User: A phenylalanine on a target helix sits amid several side chains of my nanobody. The target is a TY-Chap C-terminal domain-containing protein from Gordonia, possibly just one domain of it.

Target: MEYRNQLESLMTLTAEQVDQACAGERINALVTLCYDEYLELRELAEEERANDADDRYAFYLQEASAWRDTARLLREIQAGGAATERAARSA

Starting nanobody: QVQLQESGGGLVQPGGSLRLSCAASGFTISNNNMSWVRQAPGEGREWVSVITARNGNTYYVDSVKGRFTIARDNVKNTLYLLMDSLKSDDTAVYYCAKGRGGRLYKDADYWGQGTQVTVSS

Modelled complex:
Amino acid sequence: MEYRNQLESLMTLTAEQVDQACAGERINALVTLCYDEYLELRELAEEERANDADDRYAFYLQEASAWRDTARLLREIQAGGAATERAARSA
Amino acid sequence: QVQLQESGGGLVQPGGSLRLSCAASGFTISNNNMSWVRQAPGEGREWVSVITARNGNTYYVDSVKGRFTIARDNVKNTLYLLMDSLKSDDTAVYYCAKGRGGRLYKDADYWGQGTQVTVSS
């Protein structure tokens, strides 16, 4: 499965981090990074909602969800790597 | 080295129009959230607009919605702010700012020197 295009379209990880993820490297560290960014951006969004700043709220929610989606893709790569490795040995 | 240089400011009458430019070097503007921020005399900085890297979505402070348009030209690596129906309250120094990782201007890595916009009758 080609996850590179999906990760690149989210524009959260750096190019080096995308390379690491696609090589199956540092996945746990990258997932932790994504959740940290997600939580911080959600806090910023809530602060803007409290100040009735609709566009800033929407901006932060969009950016937070991109980090959440990135973490989900990283977990799929991690799980899929095991399945792909088994399939390759069967071929 | 990352550099941002604003231009296009000036003196205009209420109802007038201006186009601000922000020439970027040392990085690709389409890979970054890019913002316009303004500072009126004696006041703090006010976020005006952002265009996102991911999908080019645009967001504006309420006071400028429908009057200002943020845009970018990826070939020229230049950010724009198209200002129509200008009001005296828009008088400020306008800065462009490079954001990182989904942040607004407060966490911006780099700022330009600013360009003055004065709206006066």

What surrounds that ring?

Advisor: Target Phe59 meets binder Asn33 in CDR1, Val50, Thr52 and Tyr59 in CDR2, and Leu104 in CDR3. Numbering is sequential along each chain, with no antibody scheme applied. Every structure and effect described here is computed rather than measured.

User: Binder Asn55 hydrogen-bonds to target Gln62. What's asparagine 55 to tyrosine likely to do to binding?

Advisor: Likely diminish it. The candidate has no reliable placement on the target, perhaps because the ring is too bulky for this part of CDR2.

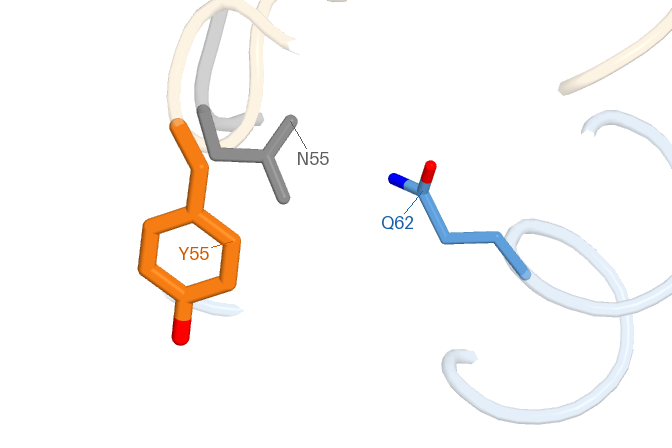
Asparagine 55 to tyrosine beside target Gln62, with the old side chain gray, the new one orange and the target blue. In every panel, a dashed line is a polar contact in that particular model; the discussion ignores those that don't recur across predictions.

User: Binder Arg103 forms salt bridges with target Glu37 and Glu40 and rests against Leu41. Does arginine 103 to tryptophan improve affinity?

Advisor: No, predicted affinity drops. The binding geometry becomes uncertain, plausibly because a neutral ring cannot replace a positive charge between two acids.

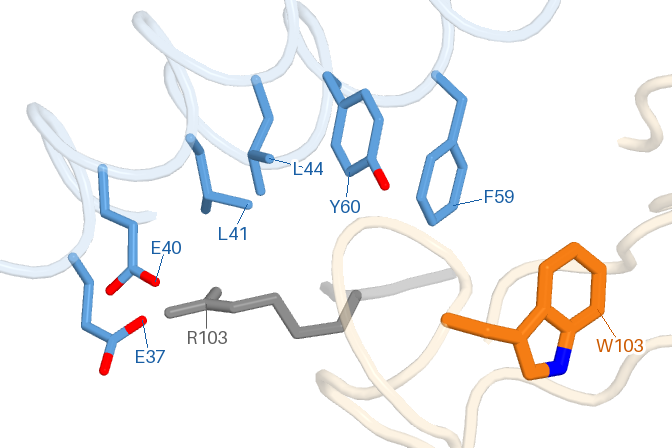
Arginine 103 to tryptophan, overlaid on the parent pose near target Glu37, Glu40 and Leu41.

User: Binder Thr58 grazes target Asp55, while binder Gly102 brushes target Leu41, Phe59, Tyr60 and Glu63. What's the likely effect of threonine 58 to tyrosine with glycine 102 to tryptophan?

Advisor: Likely a large loss in binding. No convincing complex emerges. Either ring could crowd the interface, and their effects cannot be separated.

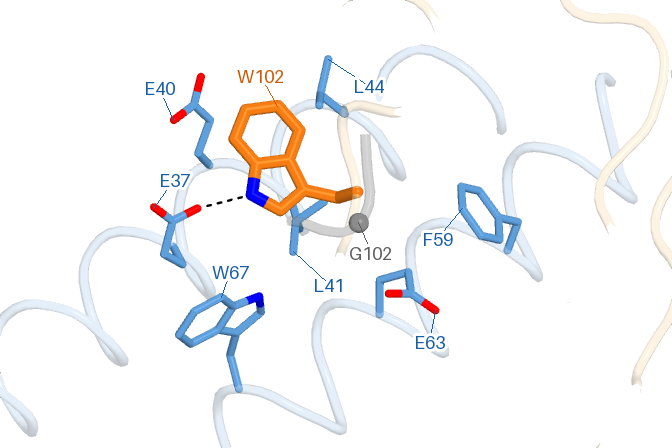
Glycine 102 to tryptophan near target Leu41, Phe59 and Glu63.

User: Binder Tyr105, in CDR3, has no consistent target contact. Rank tyrosine 105 to aspartate against the parent sequence.

Advisor: The candidate is predicted to bind more strongly. Asp105 forms a salt bridge with target Arg56, and the binder's Leu104 backbone gains a hydrogen bond to target Tyr60. The charge pair probably helps seat the loop. This becomes the parent sequence.

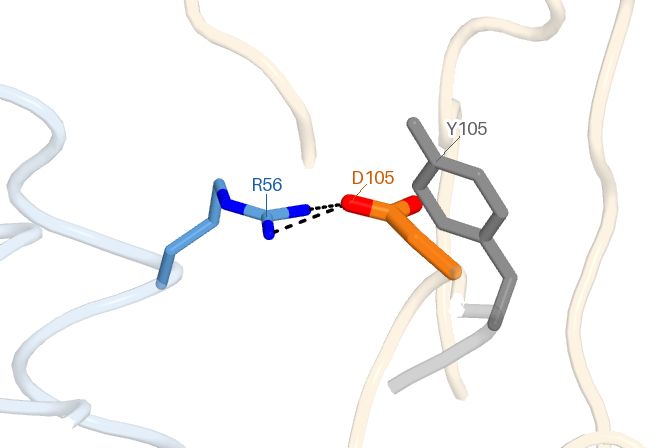
Tyrosine 105 to aspartate beside target Arg56.

User: With binder Asp105 now paired to target Arg56, what's aspartate 105 to arginine likely to do?

Advisor: Likely diminish binding sharply. The nanobody has no dependable pose, which fits trading an attraction for repulsion between two arginines. Asp105 stays.

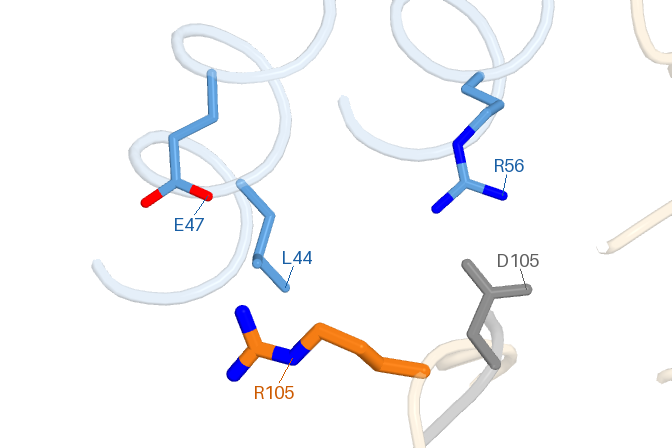
Aspartate 105 to arginine, overlaid on the parent pose near target Leu44, Glu47 and Arg56.

User: Binder Thr52 lies against target Phe59, and binder Lys106 has no regular partner. Does threonine 52 to valine with lysine 106 to glutamate improve affinity?

Advisor: Yes, predicted affinity improves. Val52 meets target Phe59 and Gln62, binder Tyr59 also settles against Gln62, and Glu106 makes no lasting contact. Replacing a hydroxyl with a methyl may suit the aromatic ring, but neither mutation is tested alone. Both carry forward.

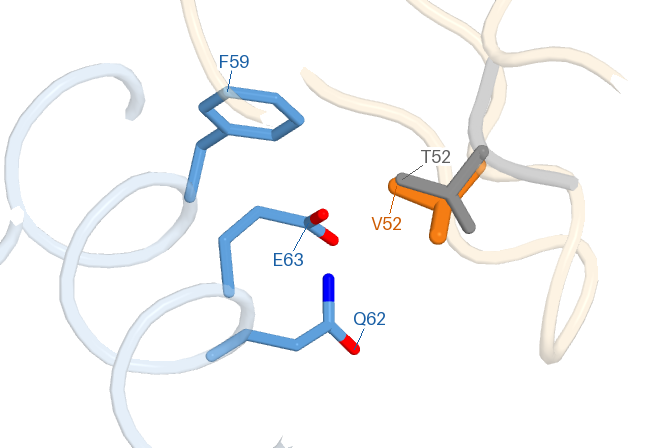
Threonine 52 to valine beside target Phe59, Gln62 and Glu63.

User: Binder Ala53 only brushes target Met11. What's the likely effect of alanine 53 to glycine?

Advisor: Likely no real change. Glycine keeps the same faint contact, so the methyl group seems to contribute little. The parent sequence retains alanine.

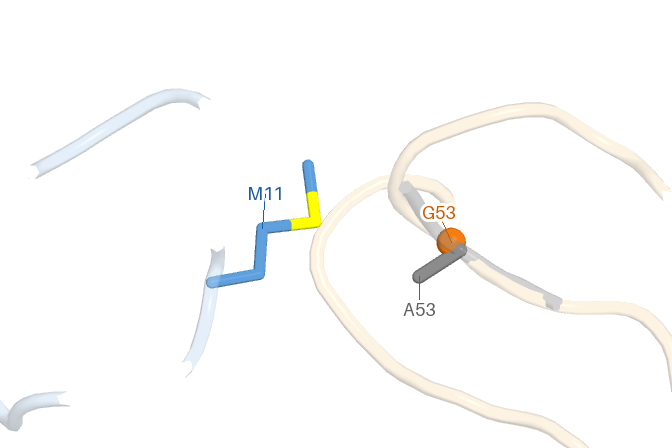
Alanine 53 to glycine beside target Met11.

User: Binder Arg54, in CDR2, hydrogen-bonds to the backbone of target Leu10 and forms a salt bridge with target Glu63. Which binds more strongly, arginine 54 to valine or the parent sequence?

Advisor: The parent sequence, by a wide predicted margin. Val54 just grazes target Ser9 and Met11. Binder Asn31 picks up contact with Met11, but binder Leu104 loses its backbone bond to target Tyr60. Valine presumably lacks the reach and charge needed here.

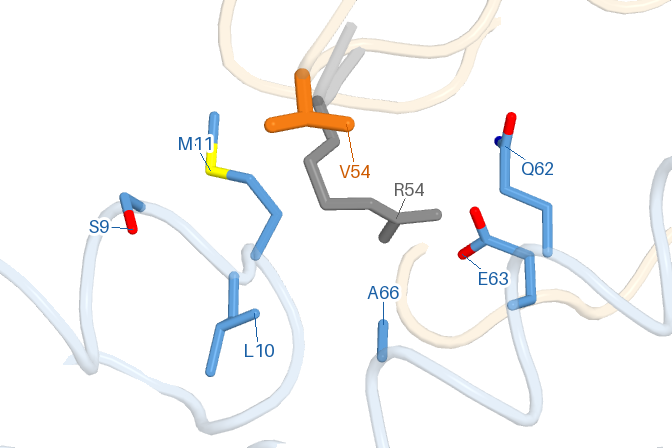
Arginine 54 to valine near target Ser9, Leu10, Met11 and Glu63.

User: Binder Arg54 keeps those partners, then, while binder Gly56 has no stable one. What's arginine 54 to glycine with glycine 56 to aspartate likely to do to binding?

Advisor: Likely diminish it. Gly54 scarcely reaches target Met11, and Asp56 finds no partner. Losing arginine's bonds is a plausible cause, though the aspartate may contribute.

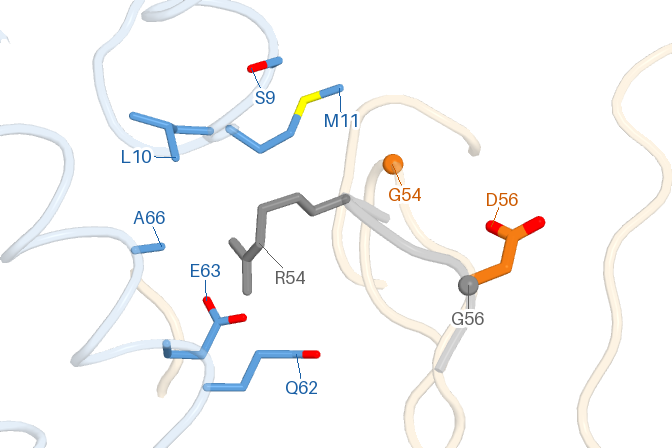
Arginine 54 to glycine and glycine 56 to aspartate, with target Leu10, Met11 and Glu63.

User: Does arginine 54 to serine, at that same link to target Leu10 and Glu63, improve affinity?

Advisor: No, modelled affinity drops. Serine rests against target Met11 but makes neither of arginine's bonds, suggesting that a short polar group is not enough.

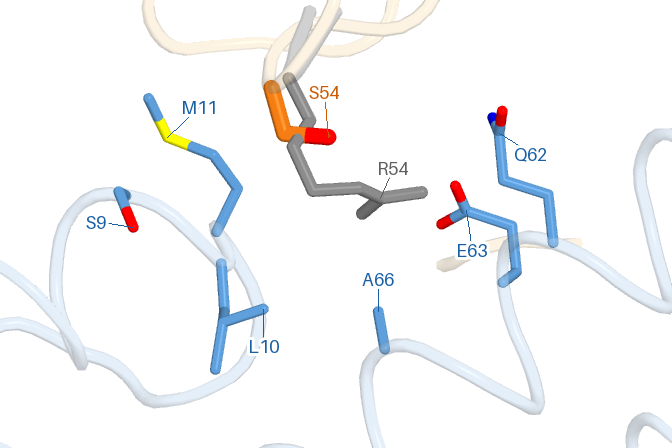
Arginine 54 to serine near target Leu10, Met11 and Glu63.

User: Binder Asn55 still hydrogen-bonds to target Gln62. What's the likely effect of asparagine 55 to aspartate?

Advisor: Likely a gain in binding. The new aspartate only skims Gln62, which now hydrogen-bonds to binder Arg54. Binder Asn57 and Tyr59 lose their bonds to Gln62, and Tyr59 its packing there. These exchanges don't clearly explain the gain. The mutation joins the parent sequence.

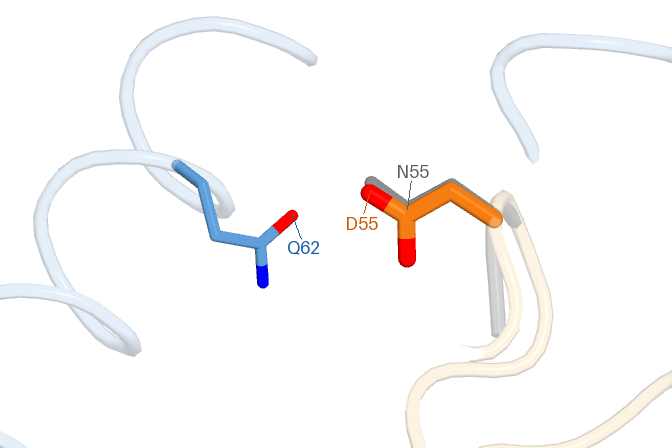
Asparagine 55 to aspartate beside target Gln62.

User: Binder Ala53 remains in faint contact with target Met11. Rank alanine 53 to glycine against this updated parent sequence.

Advisor: They look equivalent in the predictions. Glycine again brushes Met11, so the methyl seems dispensable in this background too. Alanine stays.

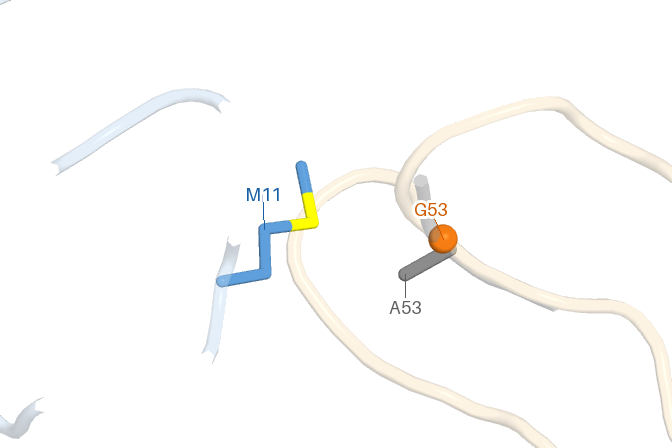
Alanine 53 to glycine next to target Met11.

User: Binder Leu104 nestles against target Arg56, Phe59 and Tyr60, with a backbone hydrogen bond to that tyrosine. What's leucine 104 to glycine likely to do to binding?

Advisor: Likely weaken it. Glycine retains only a glancing contact with Arg56. Binder Arg103 gains packing against target Leu44, apparently too little to replace leucine's cover of the aromatic patch.

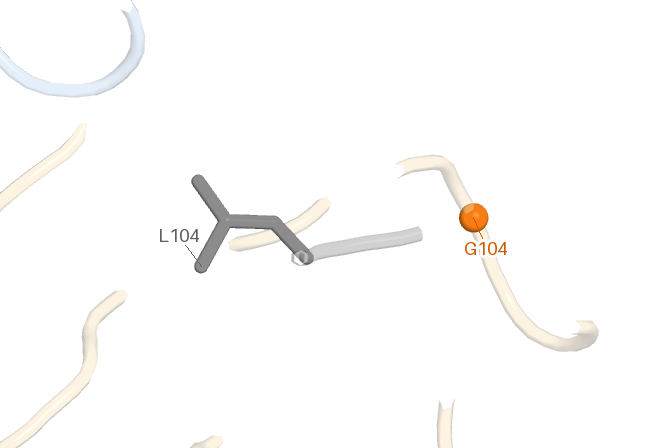
Leucine 104 to glycine, with the old binder overlaid on the new pose and no target residue near enough to draw.

User: Binder Tyr59 lies across target Asp55, Ala58 and Phe59, and binder Gly101 grazes target Glu37 and Leu41. Does tyrosine 59 to tryptophan with glycine 101 to histidine improve affinity?

Advisor: No, predicted affinity drops steeply. Trp59 keeps the same partners, while His101 has no persistent one. Target Gln62 trades its contacts with binder Val52 and Arg54 for hydrogen bonds to binder Asp55 and Asn57, and binder Arg103 gains packing against target Glu40. Added bulk may shift the loops, but either mutation could be responsible.

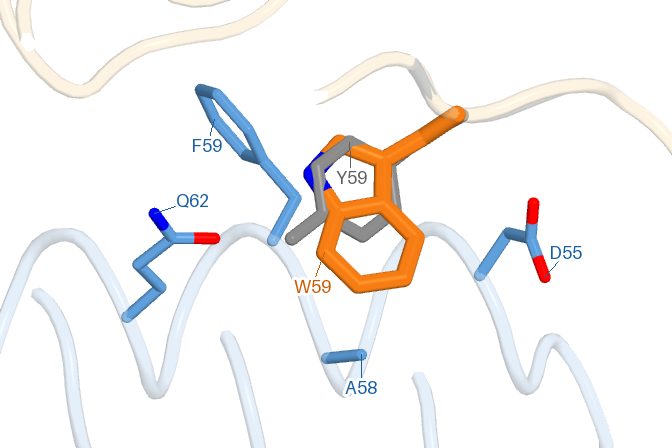
Tyrosine 59 to tryptophan beside target Asp55, Ala58, Phe59 and Gln62.

User: Binder Val52 contacts target Phe59 and Gln62, and binder Ala53 skims target Met11. What's the likely effect of valine 52 to lysine with alanine 53 to methionine?

Advisor: Likely a large loss. The candidate cannot be placed with confidence. A long, charged side chain may fit poorly against Phe59, although methionine could also interfere.

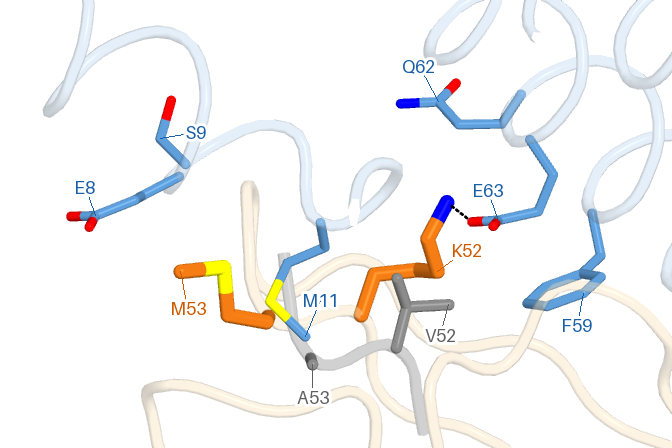
Valine 52 to lysine and alanine 53 to methionine near target Met11, Phe59 and Gln62.

User: Binder Val52 keeps those contacts, and binder Gly102 lightly meets target Leu41, Phe59, Tyr60 and Glu63. Rank valine 52 to threonine with glycine 102 to aspartate against the parent sequence.

Advisor: The parent sequence is expected to bind more strongly. Thr52 keeps Phe59 but loses Gln62, as does binder Arg54. Asp102 presses against target Leu41 and Glu63 and hydrogen-bonds to target Trp67, yet its charge sits close to target Glu37 and Glu63. Repulsion may outweigh the new contacts, though threonine's share is unknown.

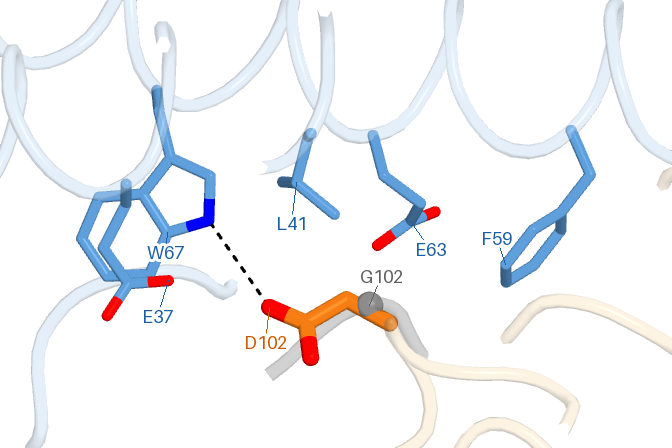
Glycine 102 to aspartate among target Glu37, Leu41, Glu63 and Trp67.

User: At that same contact with target Phe59 and Gln62, what's valine 52 to isoleucine likely to do to binding?

Advisor: Likely diminish it. Isoleucine touches the same residues, so the contacts don't explain the loss. Its extra carbon may simply fit less well.

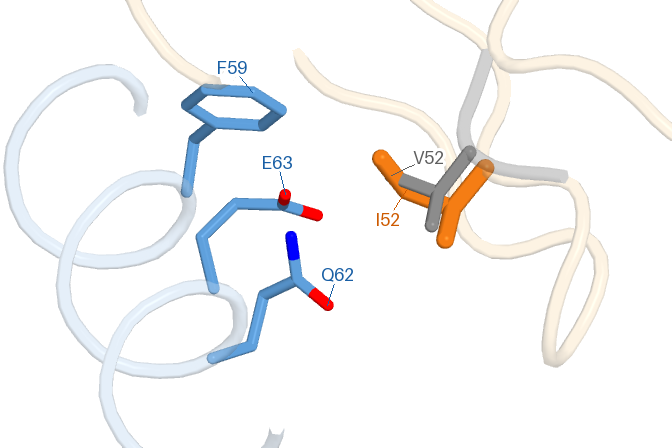
Valine 52 to isoleucine beside target Phe59, Gln62 and Glu63.

User: Binder Val50 and Tyr59 both meet target Phe59, with Tyr59 also covering target Asp55 and Ala58. Does valine 50 to methionine with tyrosine 59 to lysine improve affinity?

Advisor: No, computed affinity falls sharply. There is no trustworthy pose to inspect. Two flexible chains replacing a compact group and a ring may disrupt packing around Phe59, but neither can be singled out.

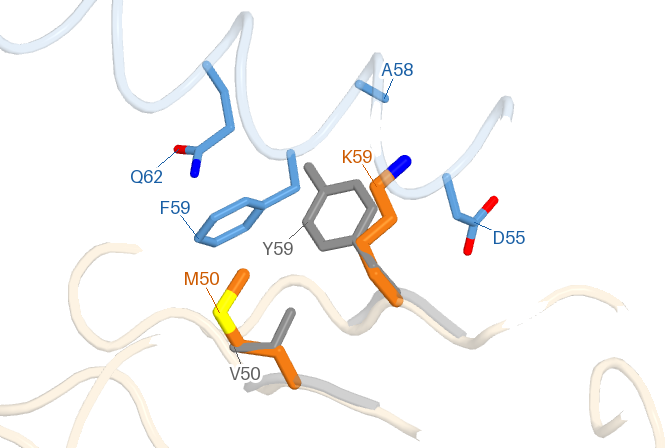
Valine 50 to methionine and tyrosine 59 to lysine, overlaid on the parent pose near target Asp55, Ala58 and Phe59.

User: Binder Asp105 forms its salt bridge with target Arg56. What's the likely effect of aspartate 105 to glutamate?

Advisor: Likely no real change. Glutamate preserves the bridge, suggesting that charge matters more than length here. The parent sequence keeps aspartate.

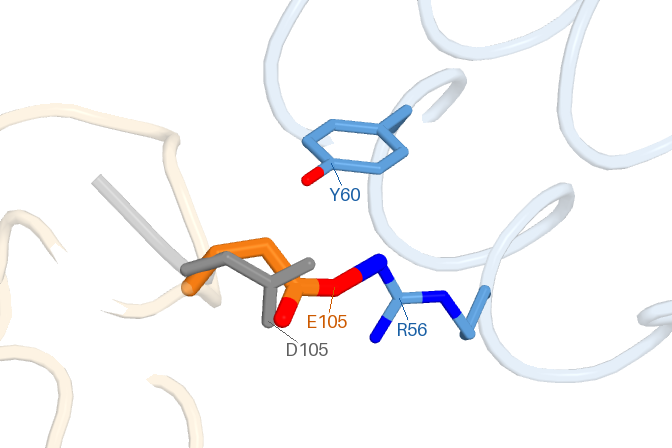
Aspartate 105 to glutamate beside target Arg56 and Tyr60.

User: Which design comes out best overall?

Advisor: The one combining threonine 52 to valine, asparagine 55 to aspartate, tyrosine 105 to aspartate and lysine 106 to glutamate. It is predicted to bind far better than the starting nanobody, with a confidently modelled interface.

Its sequence: QVQLQESGGGLVQPGGSLRLSCAASGFTISNNNMSWVRQAPGEGREWVSVIVARDGNTYYVDSVKGRFTIARDNVKNTLYLLMDSLKSDDTAVYYCAKGRGGRLDEDADYWGQGTQVTVSS

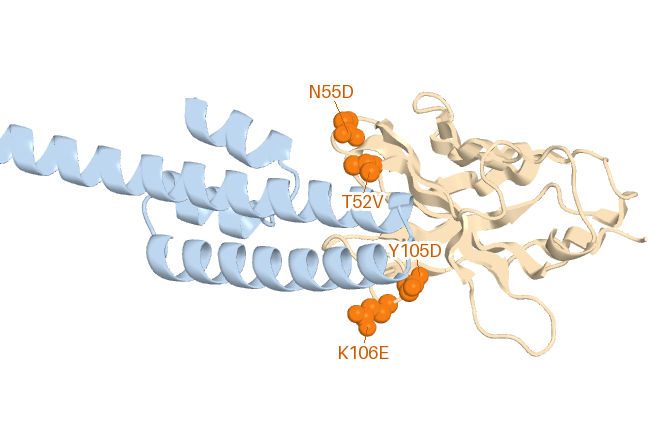
The whole final complex, with the target pale blue, the binder pale orange and side chains that differ from the start as orange spheres.

User: What does this target want from a binder?

Advisor: The predictions favor close nonpolar packing around target Phe59, supplied by binder Val50, Val52, Tyr59 and Leu104. Position 104 benefits from leucine's bulk, while at 52 even isoleucine does worse than valine.

Around that core, they favor complementary charges: binder Arg54 for target Glu63 and the Leu10 backbone, binder Arg103 for target Glu37 and Glu40, and either acid at binder position 105 for target Arg56. Aspartate is preferred at binder position 55, for unclear reasons. In the framework, Trp47 meets target Arg56, while Lys65 and the Tyr60 backbone hold target Asp55, though no candidate tests these.

The predictions disfavor shortening binder Arg54, a large ring at 55 or 103, and arginine at 105. They also lean toward keeping binder Gly101 and Gly102, although that evidence comes only from paired mutations.